User: The target is the growth inhibitor PemK from Alphaproteobacteria: MLYYPRPGEILICRYDEVVIEPEMRKARPALVVGPRLRRRGRLVTIVPLSTTDPEPPKAYHCRIALAEPLPLPFDSPVMWAKCDLVSSVSLDRLDRFKLPRRRGDQGRQWATGRVEPAQLRDVRAAILCGLGLDSLTKWL

The starting binder is an antibody Fv: VH: QVQLQQWGAGLLKPSETLSLTCAVYGGSFSRYIWSWIRQPPGKGLEWIGEIYQKKYRYYNPSLKSRVTMSVDTSKNQFSLKVSSVTAADTAVYFCARLAKGANFPDVWGKGTTVTVSS VL: QSVLTQPPSASGTPGQRVSISCSGSSSNIGLNSVWWYQQLPGTAPKLLIFYNDQRPSGVPDRFSGSKSGTSASLAISGLRSEDEADYYCAAQDRSLGLWVFGTGTKVTVL

Co-folded model of the target and the binder:
């Protein structure tokens, strides 16, 4: 990563093959939900995003609709934040999305996603629900 | 700017299939999610479903078994079918564009009155 | 199906303040922001308030919204005859994965 991502950014998160099921196994979009904390080192707090609809949706699932779809293959206009899977990961697992090179470009272009502040608040409410802290959502 | 024009049969018998079409003018079709919303007489609004190109569909669970939405990208049109209609399906049906970001209805068609007779 | 509950009617004279309540649950208003729509007779709904308290361009500042807990409120100050309409709150519902709307409030200007 060229920088420390801020809350509300969406990046690609690469999971290691040593991950044990039912943990996330594949590279997938992740939403940054926590701030940079002093003396924490290179850890980032995220929730994974999925295009698979939960059946049924739960309070710890949050529907995310993006103003600009993520690059292929993650170009669904709607994704679900699985906020029961909130975790801290190494910054080295995170990257921006690669864009196709255009004729005449000297370097590869990169993209990140971003949710609106109200969407981030809704995700944080779902995280609280996933932690059994539903009563605290009113303070968001 | 963006305008939605909708049409379809307004009078149906029970067990028939409701079919409505909405055409999009003066704006992008492919970059937005499109929706159908209905309003029974004297009642509130009910979200029916939404569609994005041929990549994504989501329907109200209470209607899912009877609802199909489709797009025709060459004509900038999207359509609603509701099978096996009853008097409970009598309503004004609106097509709508969902605003990017929060995906709320921000541009609406004028509505089509659908009546299911006895 | 879940709905948001509103009083069926509200009234005031020109210049007065009218408030419309919207009651939901933890799965909708408790966890998500609230939208408000105005529906003039014979027309489609028009967005009035989004994200609890924000106004789109062109909506007068006499319209305001608020949210507390599982309830929301729309206030119309300086009531005018053109405000006579039906008003609907809306929110996404997490357990359904869709938008739910209020039962509607008819505002009458006396």
């Amino acid at each position: 990563m060229l920088y420390y991502p801020r809350p509300g950014e969406i990046l690609i998160c690469r999971y290691d093959e040593v991950v044990i099921e039912p943990e996330m196994r594949k590279a997938r979009p992740a939403l940054v939900v926590g701030p940079r904390l002093r003396r924490r080192g290179r850890l980032v707090t995220i929730v994974p995003l999925s295009t698979t609809d939960p059946e049924p949706p739960k309070a710890y699932h949050c529907r995310i609709a993006l103003a600009e779809p993520l690059p292929l293959p993650f170009d669904s206009p709607v994704m679900w934040a699985k906020c029961d899977l909130v975790s801290s990961v190494s910054l080295d697992r995170l990257d921006r999305f690669k864009l196709p090179r255009r004729r005449g470009d000297q370097g590869r272009q990169w993209a990140t996603g971003r949710v609106e502040p109200a969407q981030l608040r809704d995700v944080r409410a779902a995280i609280l629900c996933g932690l059994g802290l539903d009563s605290l959502t009113k303070w968001l | 700017q963006v305008q939605l024009q909708q049409w379809g049969a307004g009078l149906l018998k029970p067990s028939e299939t409701l079919s409505l079409t909405c055409a999009v003018y003066g704006g992008s079709f492919s970059r937005y999610i499109w929706s159908w919303i209905r309003q029974p007489p004297g009642k509130g609004l009910e979200w029916i479903g939404e569609i994005y190109q041929k990549k994504y569909r989501y329907y109200n669970p209470s209607l899912k078994s009877r609802v199909t939405m489709s797009v025709d990208t060459s004509k900038n049109q999207f359509s609603l079918k509701v099978s096996s209609v009853t008097a409970a399906d009598t309503a004004v049906y609106f097509c709508a564009r969902l605003a990017k970001g929060a995906n709320f209805p921000d541009v609406w068609g004028k509505g089509t009155t659908v009546t299911v007779s006895s | 199906q879940s709905v948001l509950t509103q009083p069926p009617s509200a009234s005031g004279t020109p210049g007065q303040r009218v408030s419309i309540s919207c009651s939901g649950s933890s799965s909708n208003i408790g966890l998500n922001s609230v939208w408000w729509y105005q529906q003039l007779p014979g027309t489609a709904p028009k967005l009035l308030i989004f994200y609890n308290d924000q106004r789109p361009s062109g909506v007068p500042d006499r319209f305001s919204g608020s949210k507390s807990g599982t309830s929301a409120s729309l206030a119309i100050s300086g009531l005018r005859s053109e405000d006579e309409a039906d008003y609907y709150c809306a929110a996404q519902d997490r357990s359904l994965g869709l938008w739910v709307f209020g039962t509607g409030t008819k505002v009458t200007v006396l």

Where does it sit?

Expert: VH covers target Arg63 to Glu68 and Asp75 to Val78, with salt bridges from VH Glu50, Arg31 and Lys55 to target Arg63, Glu68 and Asp75, respectively. VL meets the target's Ala59 loop and its helix from Ala118 to Cys129. Numbering is sequential along each chain. All structures and binding effects here are model predictions, so experiments might disagree.

User: The first step is VL S95F. What happens?

Expert: Predicted binding is stronger. In CDR-L3, Ser95 only grazes target Pro57, whereas phenylalanine lies against target Lys58 and Ala59, probably burying more of that loop. Elsewhere, VH Lys100 and Asn103 gain hydrogen bonds to the target's Ala67 backbone and Arg63, while VH Lys64 loses a salt bridge to target Glu55. This becomes the parent, the best design so far, on which the next step builds.

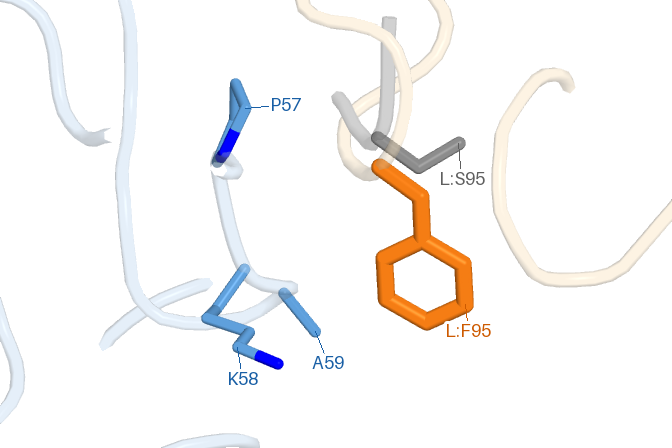
VL S95F beside target Pro57, Lys58 and Ala59, with the old side chain gray, the new one orange and target residues blue. Only one of the repeated predictions is pictured each time, with dashes for its possible hydrogen bonds; some don't hold up in repeat predictions, and the text doesn't count them.

User: What about VH R31N/I33W/Y58F?

Expert: It is expected to be a far weaker binder. VH Asn31 gives up the salt bridge to target Glu68, and VH Phe58 lacks the hydroxyl that bonds to target Ser76. Although VH Trp33 reaches target Pro77 and Val78, other polar links vanish, including the bridge to target Asp75. Those losses may explain the result, but no single mutation can be blamed.

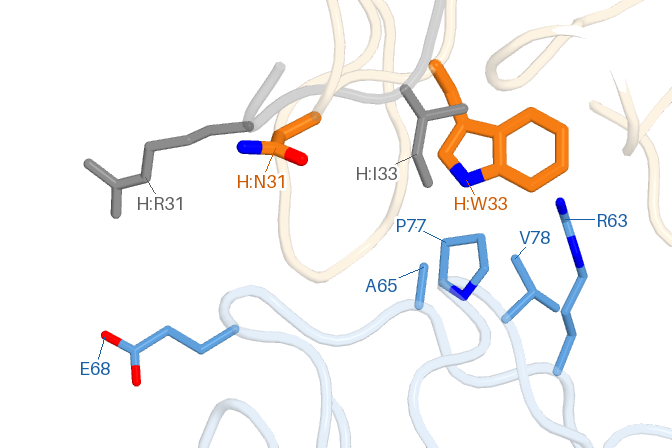
VH I33W and R31N with target Arg63, Glu68, Pro77 and Val78.

User: And VH A102K?

Expert: The calculation disfavors it. This CDR-H3 alanine lightly brushes target Ala65 and Gln119; lysine comes near target Glu116 without forming a salt bridge. VH Lys100 and VL Arg94 each lose a hydrogen bond to the target backbone, apparently for little in return.

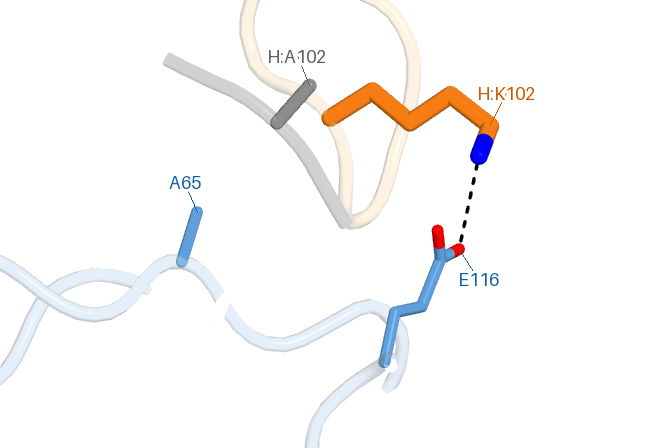
VH A102K near target Ala65 and Glu116.

User: How does VH K55R with VL L31I/F95S fare?

Expert: Predicted binding is much weaker. In the parent, VH Lys55 pairs with target Asp75, VL Leu31 nestles among target Ala59, Cys129 and Thr137, and VL Phe95 covers the Ala59 loop. The variant cannot be placed reliably on the target, so its contacts offer no explanation.

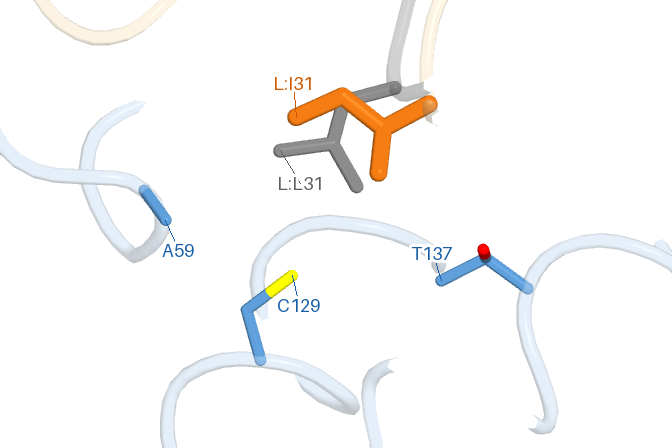
VL L31I among target Ala59, Cys129 and Thr137.

User: What about VH R31I/K100T with VL F95M?

Expert: This step is strongly disfavored, and its binding geometry is uncertain. VH Arg31 pairs with target Glu68 in the parent, and VH Lys100 holds neighboring Ala67. Removing both positive charges near an acidic residue is a plausible cost, though the ring at VL 95 disappears too.

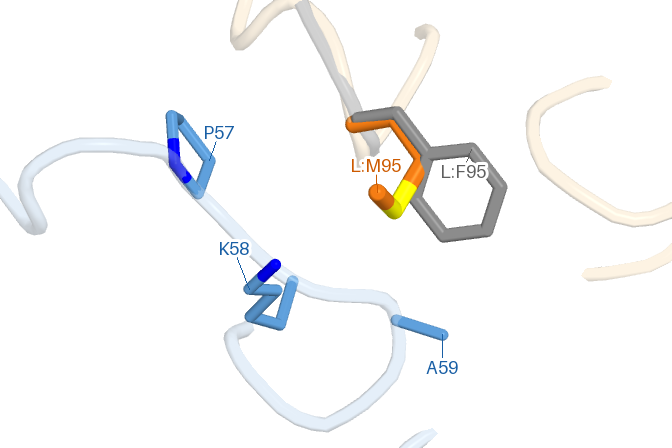
VL F95M beside target Pro57, Lys58 and Ala59.

User: And VH I33W with VL Y51R/Q92D?

Expert: The combination is predicted to be very harmful. In the parent, VH Ile33 rests on target Pro77, VL Tyr51 meets target Ala118, and VL Gln92 skims target Arg63. Tryptophan might crowd its site, but with no dependable model of the complex, that is a guess.

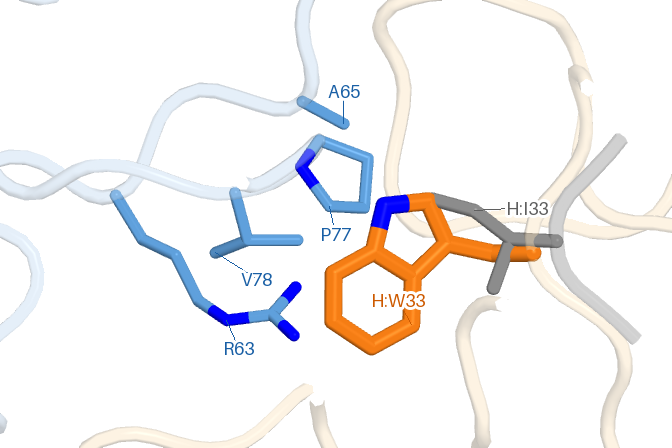
VH I33W, overlaid on the parent's pose, with target Arg63, Ala65, Pro77 and Val78.

User: What does VL L31P do?

Expert: It makes predicted binding far weaker, leaving no trustworthy placement. This CDR-L1 leucine spans target Ala59, Cys129 and Thr137. Proline has less reach and restricts the backbone, so it may both empty a hydrophobic patch and distort the binder's loop.

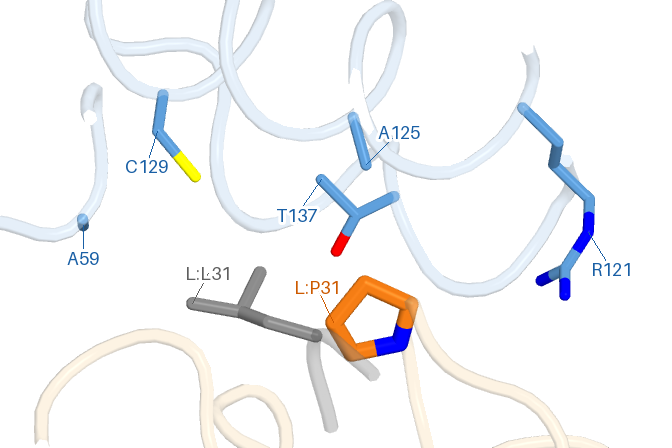
VL L31P with target Ala59, Ala125, Cys129 and Thr137.

User: How about VH I33L with VL Y51D/F95S?

Expert: This is expected to be a stronger binder. VH Leu33 keeps the contact with target Pro77 and adds Val78, and VH Tyr58 also settles against Pro77. VL Asp51 makes less contact with target Ala118 than tyrosine does, and VL 95 returns to a serine that hardly engages. Better coverage of the nonpolar patch may outweigh those losses, although the mutations' separate effects are unknown. All three carry forward in the new parent.

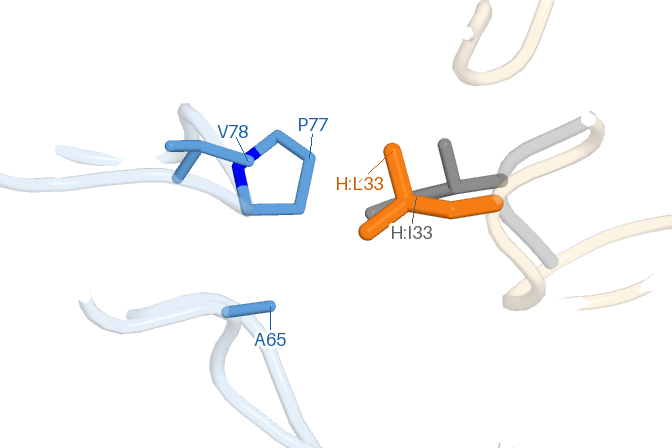
VH I33L beside target Ala65, Pro77 and Val78.

User: What happens with VL R94N?

Expert: It is predicted to be helpful. In CDR-L3, arginine hydrogen-bonds to the backbone of target His61 and Asp122; asparagine bonds instead to the backbone of target Ala59 while still resting against it. The shorter side chain may let its neighbors settle closer: VL Gly30 gains a backbone hydrogen bond to target Thr137, VL Leu31 reaches target Ala125, and VL Gln92 meets target Arg63. This becomes the parent.

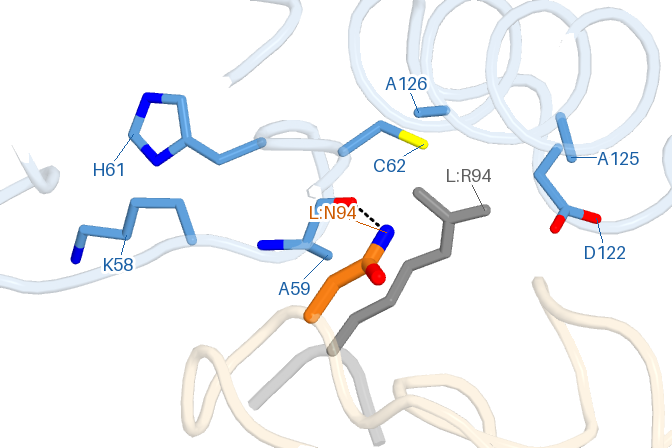
VL R94N with target Ala59, His61, Asp122 and Ala125.

User: And VH A102K on this parent?

Expert: Predicted binding is about the same. Where alanine makes only glancing contacts, lysine now forms a salt bridge with target Glu116, and VL Ser33 bonds to target Asp122. However, VH Tyr58 slips off target Pro77, so gains and losses may cancel. Lysine helps in neither background, and the parent stays.

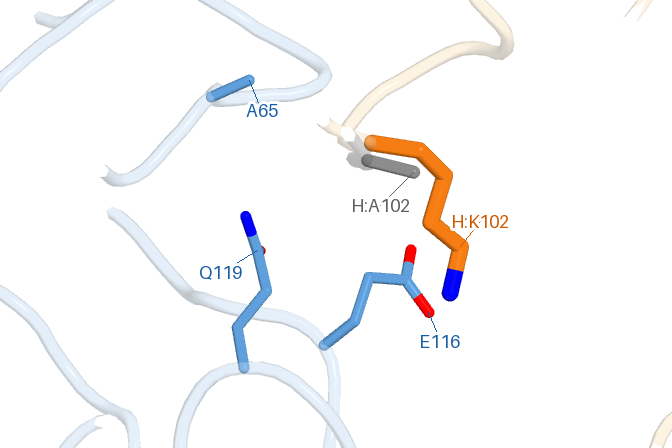
VH A102K near target Ala65, Glu116 and Gln119.

User: What about VH L33Y/Y56L with VL S95T?

Expert: The calculation strongly disfavors it and finds no reliable arrangement. In the parent, VH Tyr56 lies along target Asp75 to Pro77, hydrogen-bonding to Asp75 and the Ser76 backbone, which a leucine side chain cannot do. VH Tyr33 may also be too bulky for the Pro77 patch, while VL 95 has little contact to lose. These causes cannot be separated.

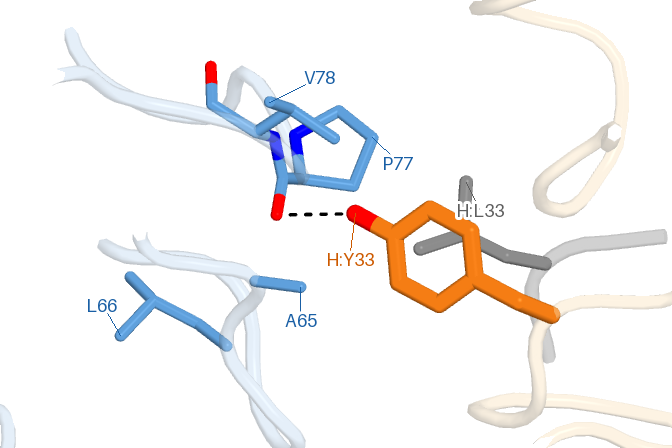
VH L33Y with target Ala65, Leu66, Pro77 and Val78.

User: And VH E50H/Y58V with VL S33Y?

Expert: A much weaker binder is expected, with its position on the target unresolved. The step removes the acid that pairs with target Arg63 and the tyrosine that engages target Ser76 to Val78. It also puts a large ring where VL Ser33 just brushes the target helix. Any of these could contribute.

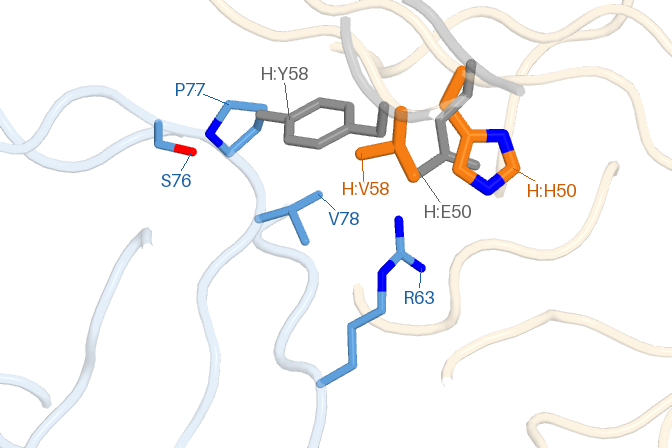
VH Y58V and E50H with target Arg63, Ser76, Pro77 and Val78.

User: How does VH N103F do?

Expert: It is predicted to be harmless, with no clear gain. The CDR-H3 asparagine hydrogen-bonds to target Arg63, including its backbone, whereas phenylalanine spreads over target Arg63, Ile64, Ala65 and Val78. Nonpolar contact seems to offset the lost bonds and some loosened neighboring contacts. The parent keeps asparagine.

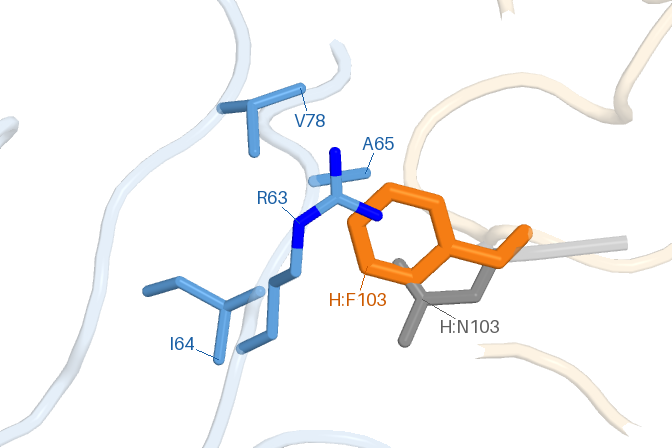
VH N103F with target Arg63, Ile64, Ala65 and Val78.

User: What about VL S95N?

Expert: Predicted binding is essentially unchanged. Serine only skirts target Pro57 to Ala59, and asparagine adds a hydrogen bond to the Ala59 backbone. That bond may merely replace one with water. The mutation is not kept.

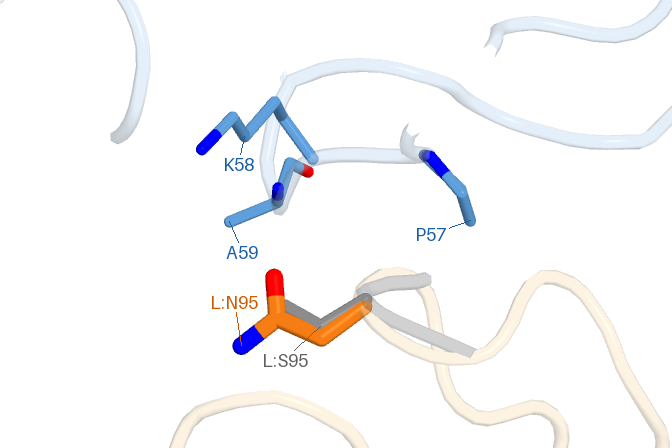
VL S95N beside target Pro57, Lys58 and Ala59.

User: And VL N94V?

Expert: This mutation is predicted to be harmful. Valine touches target Lys58 and Ala59 but cannot make asparagine's hydrogen bond to the backbone. VL Leu31 also loses target Ala125, and VL Gln92 loses target Arg63, suggesting that being compact is not enough here.

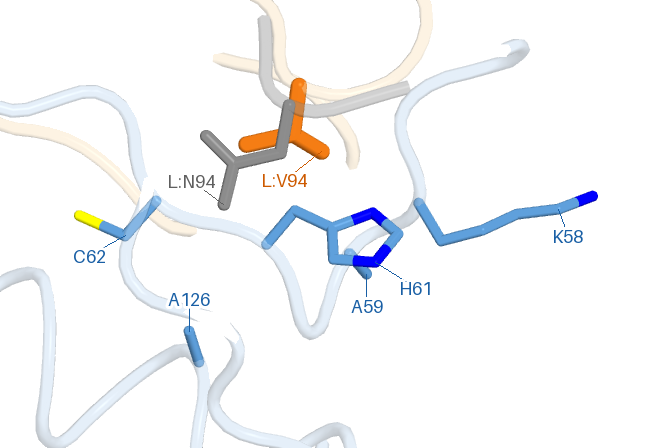
VL N94V with target Lys58, Ala59, His61 and Cys62.

User: How about VH E50Y with VL Q92W/N94W?

Expert: Predicted binding is far weaker, and no convincing complex emerges. In the parent, VH Glu50 and VL Gln92 engage target Arg63, while VL Asn94 bonds to target Ala59. Three large aromatics probably crowd this region as well as removing the salt bridge and that bond.

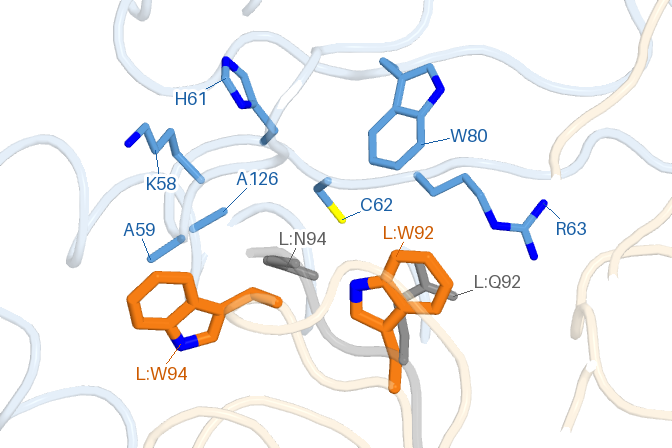
VL N94W and Q92W with target Ala59, His61, Arg63 and Trp80.

User: Which design is best overall?

Expert: The parent produced by VL R94N, which is expected to be a far stronger binder than the start. It carries VH I33L and VL Y51D/R94N: VH: QVQLQQWGAGLLKPSETLSLTCAVYGGSFSRYLWSWIRQPPGKGLEWIGEIYQKKYRYYNPSLKSRVTMSVDTSKNQFSLKVSSVTAADTAVYFCARLAKGANFPDVWGKGTTVTVSS VL: QSVLTQPPSASGTPGQRVSISCSGSSSNIGLNSVWWYQQLPGTAPKLLIFDNDQRPSGVPDRFSGSKSGTSASLAISGLRSEDEADYYCAAQDNSLGLWVFGTGTKVTVL

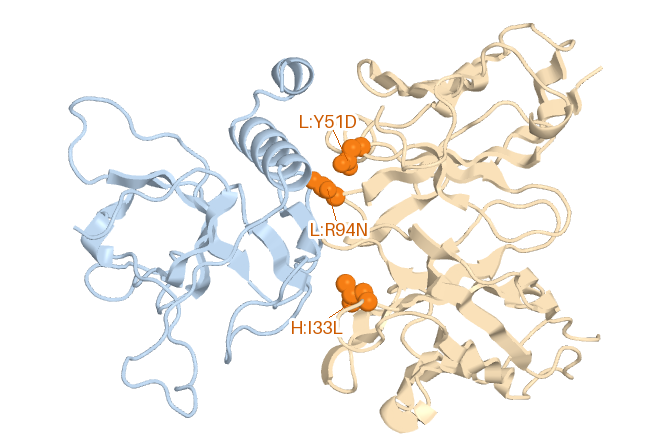
The whole final complex, with the target pale blue, the binder pale orange and side chains that differ from the start as orange spheres.

User: So what does this target want from a binder?

Expert: The predictions favor nonpolar cover for target Pro77 and Val78, supplied by leucine at VH 33 and tyrosines at VH 52, 56 and 58, with the last two also making hydrogen bonds. Around that patch, the favored design matches charges: VH Glu50 with target Arg63, VH Lys55 with target Asp75, and VH Lys100 with target Glu68.

Single mutations give the clearest guidance. At VL 94, asparagine, which bonds to the target's Ala59 backbone, is favored over arginine and valine. At VL 31, facing target Ala125 and Cys129, leucine is strongly favored over proline. VH 103 accepts asparagine or phenylalanine. VL 95 accepts serine or asparagine, and phenylalanine helps there in the starting background.

The predictions give no reason to put lysine at VH 102, even when it forms a salt bridge. They also argue against aromatics at VH 33, crowding around target Arg63 and removing charge partners, though those warnings rest on combined mutations.